# Tuning an antibody Fv against a DUF1573 protein

The target was a DUF1573 domain-containing protein from Cytophagia, and the sequence used may represent a single domain of it.

Target sequence: MKYFVAICFLCLLSCTNKQKEARNSTEESIPMELRPSVEKHPVMKFDQPSVYLGKITEGDSISYTFHFKNEGNLPLKILTVNASCGCTTPKWSKELVQPGKKGFIKVSFDSKGKEGKVQKTVTAYANTMPSDNMVAFKVEIERKK

The site consisted mostly of β-strands and their adjoining loops, with a small contribution from a helix. It offered a mix of hydrophobic, polar and charged side chains to the binder, an antibody Fv.

Starting design: VH: DVQLQESGPSLVKPSQTLSLTCSVTGDPNPDNARSWIRKFPGNRLEYMGYVLSEEFTNYNPSLKSRISITRDTSKNQYYLDLNSVTTEDTATYYCANGILSYWGQGTLVTVSA VL: DIVLTQSPATLSVTPGNSVSLSCRASQSVSNNLHWYQQKSHESPRLLIKYASRRASGIPSRFSGSGSGTDFTLSINSVETEDFGMYFCQQSYSDVPTFGGGTKLEIK

All structures and outcomes here came from a computational model, so they are plausible predictions that have not been verified by experiment.

Binder residues carry a VH or VL prefix, and residues without one belong to the target. Numbering runs sequentially along each chain and follows no antibody scheme. Each trial was compared with the reference, meaning the best design up to that point, which was initially the starting design.

## Trial 1: VH Y102G

VH Y102, in CDR-H3, rested against P130 in a target loop. With VH Y102G, the predicted affinity for the target stayed about where it was.

The glycine made no lasting contact, and nearby VH I99 traded D132 for M134. Aromatic rings often stack well on proline, but this pairing seemed dispensable, or else the rearrangement made up for it. The reference was unchanged.

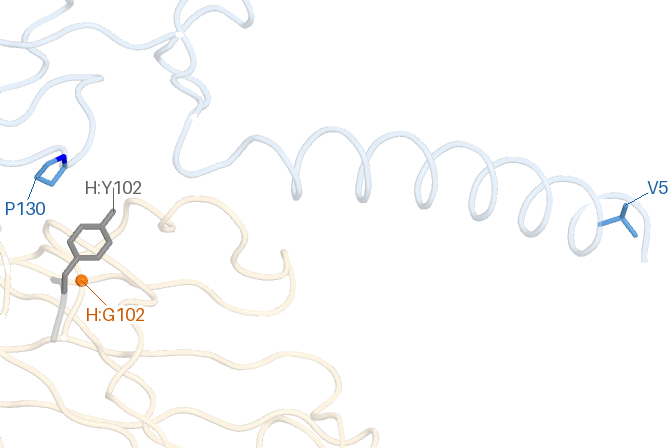
VH Y102G near V5 and P130, with the old side chain in gray, the new one in orange and target residues in blue. Throughout, dashed lines are the polar contacts of just the one model drawn; a bond that most other predictions lack is treated as absent in the text.

## Trial 2: VH F56Y

VH F56, in CDR-H2, nestled among S50, V51, Q119, A136, F137 and K138. When it became tyrosine, predicted binding suffered.

The tyrosine still touched S50, V51 and K138, and it hydrogen-bonded to the backbone of V51 and Y52. However, it left Q119, A136 and F137, and VH S53 lost its hydrogen bond to S50. Accommodating the hydroxyl probably drew the ring out of its snug position, at a cost the new bonds could not repay. The phenylalanine stayed.

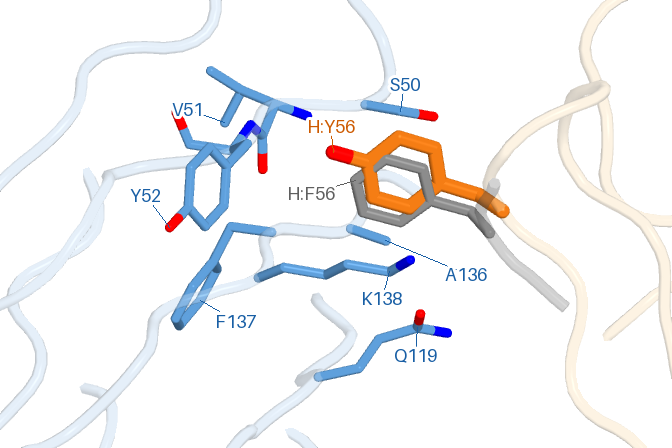
VH F56Y among S50, V51, Y52, Q119, A136, F137 and K138.

## Trial 3: VH P28A

In CDR-H1, VH P28 lay against V43. The VH P28A variant's computed affinity for the target was essentially maintained.

The binder shifted, placing the alanine against H41 and M129, with a backbone-to-backbone hydrogen bond to the latter. VH I99 and VL Y50 both picked up Y125. Unlike proline, alanine has a backbone NH and allows more flexibility, which may have opened up a different but comparable fit. The substitution was not kept.

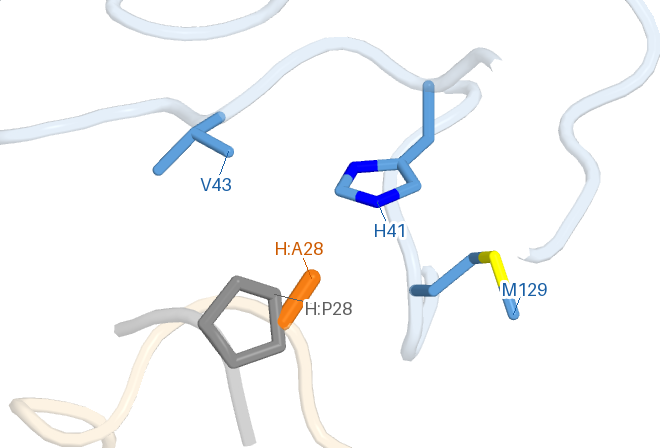
VH P28A beside H41, V43 and M129.

## Trial 4: VH F56Q

This trial put glutamine in place of VH F56, the ring that lay between S50 and V51 on one side and Q119 and A136 to K138 on the other. Grafting VH F56Q onto the reference loosened its modelled grip on the target.

The glutamine hydrogen-bonded to S50 and touched K138 but gave up the ring's other partners. The pose moved, and despite some new contacts elsewhere, VH E55 lost its backbone bond to K138 and VL K49 no longer lay against Y125. Together with the tyrosine result, this suggested that the pocket valued a well-seated nonpolar ring over added hydrogen bonds. The reference stood.

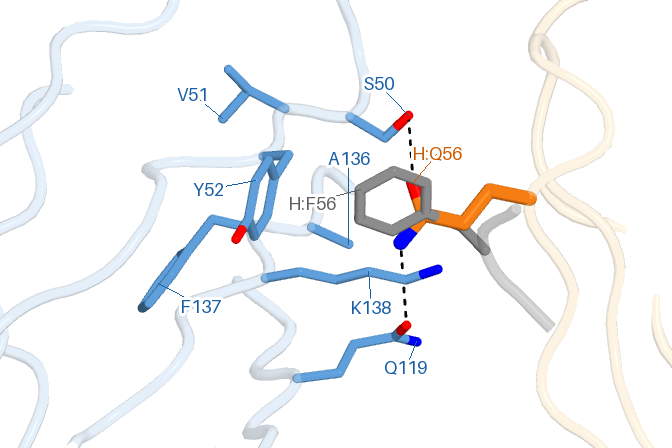
VH F56Q with S50, V51, Y52, Q119, A136, F137 and K138.

## Trial 5: VH E55S

VH E55, also in CDR-H2, used its backbone to hydrogen-bond to K138. The VH E55S variant's predicted affinity seemed much the same as that of the reference.

Serine made the same bond. A glutamate beside a lysine can look like a salt bridge, but this contact ran through the main chain, which likely explains why the charge could go. The substitution was not carried forward.

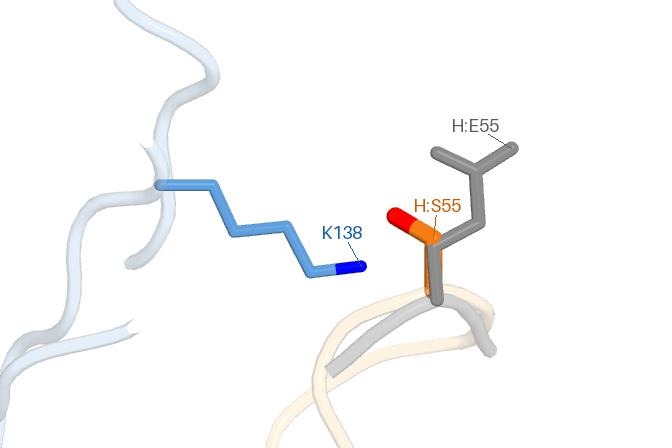
VH E55S next to K138.

## Trial 6: VH S53K

VH S53 formed a hydrogen bond from CDR-H2 to S50. With VH S53K, the computed affinity held roughly steady.

The lysine only grazed P49 and S50, and the binder repositioned. VH N29 lost its bond to the M44 backbone, while VH N32 gained bonds to the backbone of D132 and M134, and VH P28 met P130. The gains and losses apparently balanced, leaving the reference as it was.

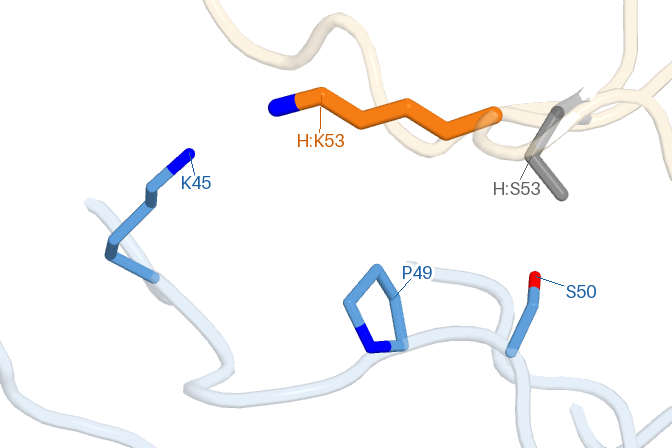
VH S53K near K45, P49 and S50.

## Trial 7: VL Y50W

On the light chain, VL Y50 of CDR-L2 leaned on N82. Predicted binding was largely unaffected by the change to tryptophan.

The larger ring leaned on N82 too, and found no new partner. Either flat aromatic face seemed adequate for covering the asparagine, so the tyrosine remained.

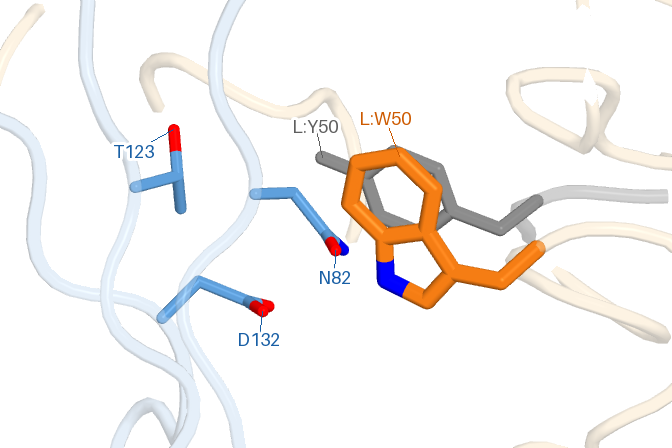
VL Y50W with N82, T123 and D132.

## Trial 8: VH Y50H

The heavy chain's own tyrosine at this number, VH Y50 in CDR-H2, hydrogen-bonded to Q119. The VH Y50H variant's predicted affinity decreased sharply.

The model could not place this variant on the target with confidence, so no new contacts could be described. Histidine is shorter than tyrosine and may have fallen short of Q119, but one lost bond hardly explains so large a drop. The substitution was dropped.

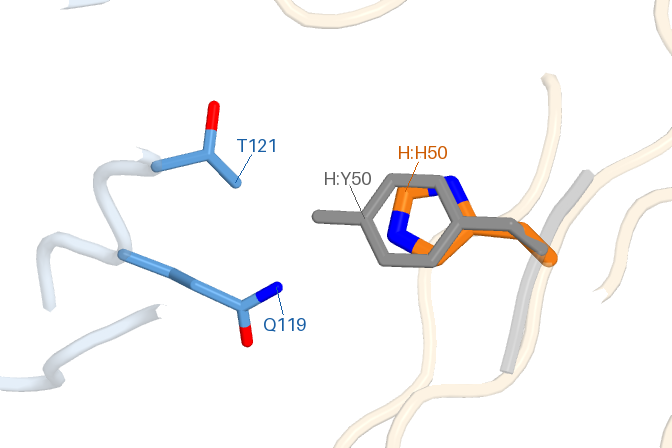
VH Y50H with Q119 and T121, the variant overlaid on the earlier design's pose.

## Trial 9: VH I99A

VH I99, in CDR-H3, pressed against D132. Introducing VH I99A into the reference tightened its modelled hold on the target.

The alanine kept that contact and added a hydrogen bond to D132 through its own backbone. A bulky hydrophobic group is a poor neighbour for a carboxylate, and trimming it plausibly let the main chain come close enough to bond. This variant became the reference.

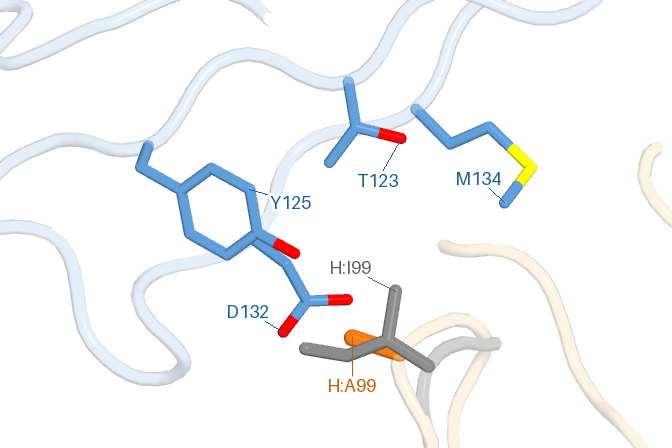
VH I99A among T123, Y125, D132 and M134.

## Trial 10: VH L100F

The next CDR-H3 residue, VH L100, had no consistent contact with the target. Compared with the reference, the VH L100F variant's predicted affinity was higher.

The phenylalanine itself merely brushed D132. Elsewhere, VH Y50 gained a hydrogen bond to T121, VL N32 gained one to N82, and VL Y50 reached T80, while VH V2 left P130. The benefit therefore looked indirect, perhaps because the ring adjusted how CDR-H3 sat between the two variable domains. The reference now carried VH I99A + VH L100F.

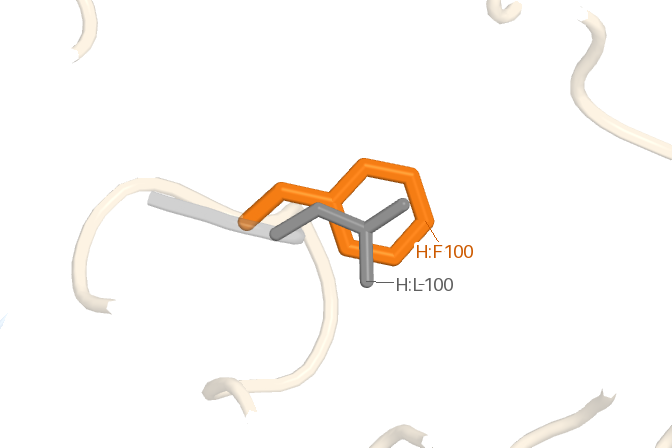
VH L100F, with no target residue close enough to be drawn.

## Trial 11: VL R53F

VL R53, in CDR-L2, had lain against Y125 in the starting design, but in the current reference it only skimmed L79. With VL R53F, the predicted affinity rose.

The phenylalanine settled against Y125, and VH Y50 added close contact with T121. That came despite the loss of hydrogen bonds from VH N97 to D132 and from VL N32 to N82, and of VH P28's contact with H41. Swapping a flexible, underused charge for an aromatic pairing probably drove the gain. VL R53F joined the reference.

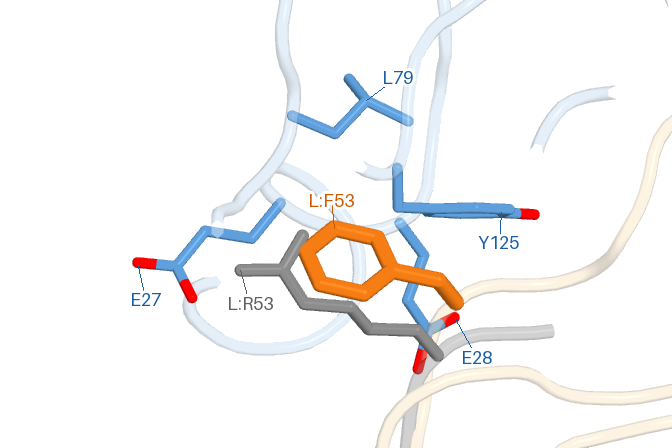
VL R53F with E27, E28, L79 and Y125.

## Trial 12: VH S101N

Back in CDR-H3, VH S101 hydrogen-bonded to D132. As for replacing it with asparagine, computed binding hardly changed.

The asparagine bonded to both S131 and D132 and touched P130. VL K49 formed a salt bridge with D132, and VH P28 regained H41. However, VH A99 lost its backbone bond to D132 and VH N97 left P130. The polar network seemed to have been rearranged without net benefit, and the serine was retained.

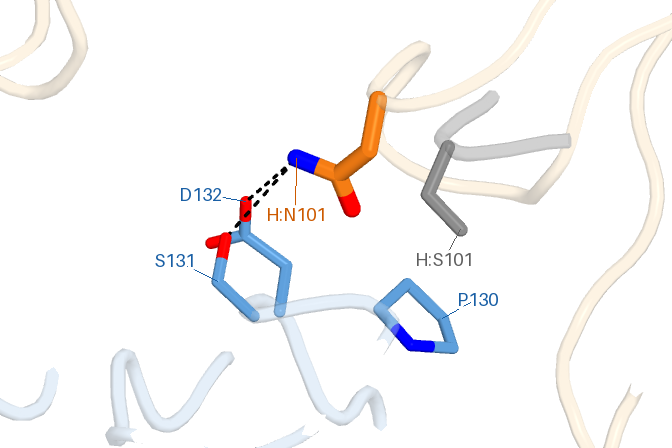
VH S101N beside P130, S131 and D132.

## Trial 13: VH Y50G

By this point VH Y50 hydrogen-bonded to Q119 and T121, and its ring lay on T121 and M134. The VH Y50G variant's expected affinity decreased.

Glycine kept none of these contacts, and VH L52 also slipped off P49. As with histidine, the likely problem was losing tyrosine's combination of reach, ring and hydroxyl. The drop was milder than for histidine, but the two were tested in different references and could not be compared directly. The tyrosine stayed.

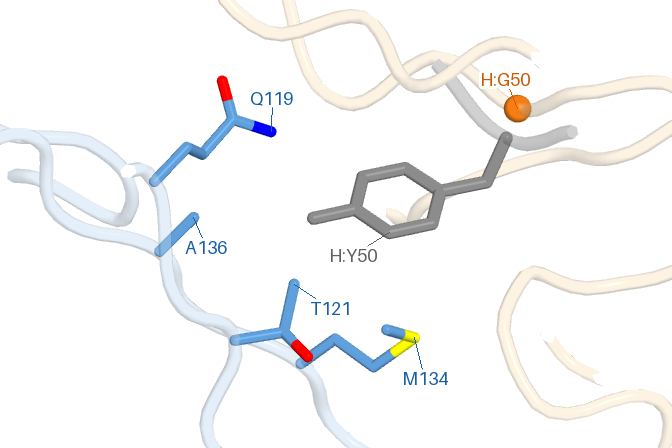
VH Y50G with Q119, T121, M134 and A136.

## Trial 14: VL N31Q

VL N31, in CDR-L1, made only glancing contact with N82. Adding VL N31Q to the reference left its predicted grip about the same.

The longer amide found no stable partner, although VL Y92 gained a backbone-to-backbone hydrogen bond with C85. The position appeared too peripheral for this change to matter, and it was not adopted.

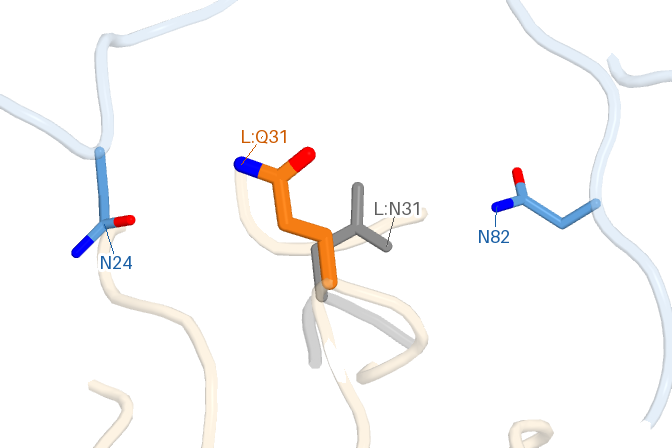
VL N31Q near N24 and N82.

## The best design and what the target wants

The best design carried VH I99A + VH L100F + VL R53F. Its predicted binding was far better than that of the starting design, and its interface was modelled with confidence.

Final design: VH: DVQLQESGPSLVKPSQTLSLTCSVTGDPNPDNARSWIRKFPGNRLEYMGYVLSEEFTNYNPSLKSRISITRDTSKNQYYLDLNSVTTEDTATYYCANGAFSYWGQGTLVTVSA VL: DIVLTQSPATLSVTPGNSVSLSCRASQSVSNNLHWYQQKSHESPRLLIKYASFRASGIPSRFSGSGSGTDFTLSINSVETEDFGMYFCQQSYSDVPTFGGGTKLEIK

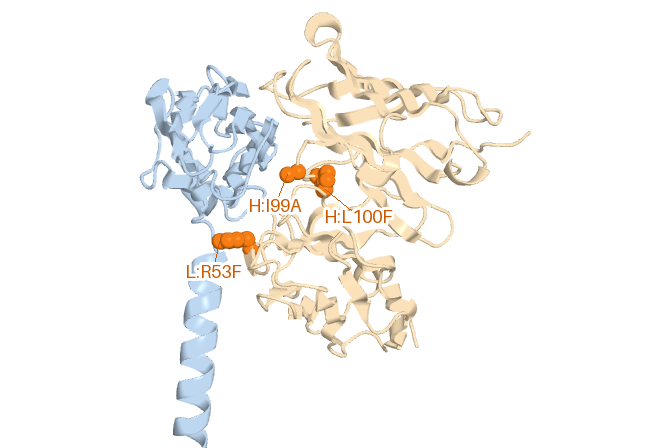
The final complex, with the target in pale blue, the binder in pale orange and the side chains that differ from the start as orange spheres.

The predictions favored two aromatic anchors in CDR-H2: VH F56 in the pocket around V51, A136 and F137, and VH Y50 lying on M134 while bonding to Q119 and T121. In CDR-H3, they favored a small residue at VH 99, whose backbone could reach D132, and phenylalanine over leucine at VH 100. On the light chain, they favored an aromatic ring at VL 53 against Y125, and accepted either tyrosine or tryptophan at VL 50 over N82.

Salt bridges from VH D31 to K45, VL R54 to E28 and VL D94 to K120 completed the modelled interface, though no trial tested them. VH 28, 53, 55, 101 and 102 and VL 31 each tolerated the one substitution tried, without benefit.

The predictions argued against polar groups at VH 56, shortening VH Y50, and hydrophobic bulk at VH 99 beside D132. They also gave little reward for extra hydrogen bonds that displaced an existing good contact.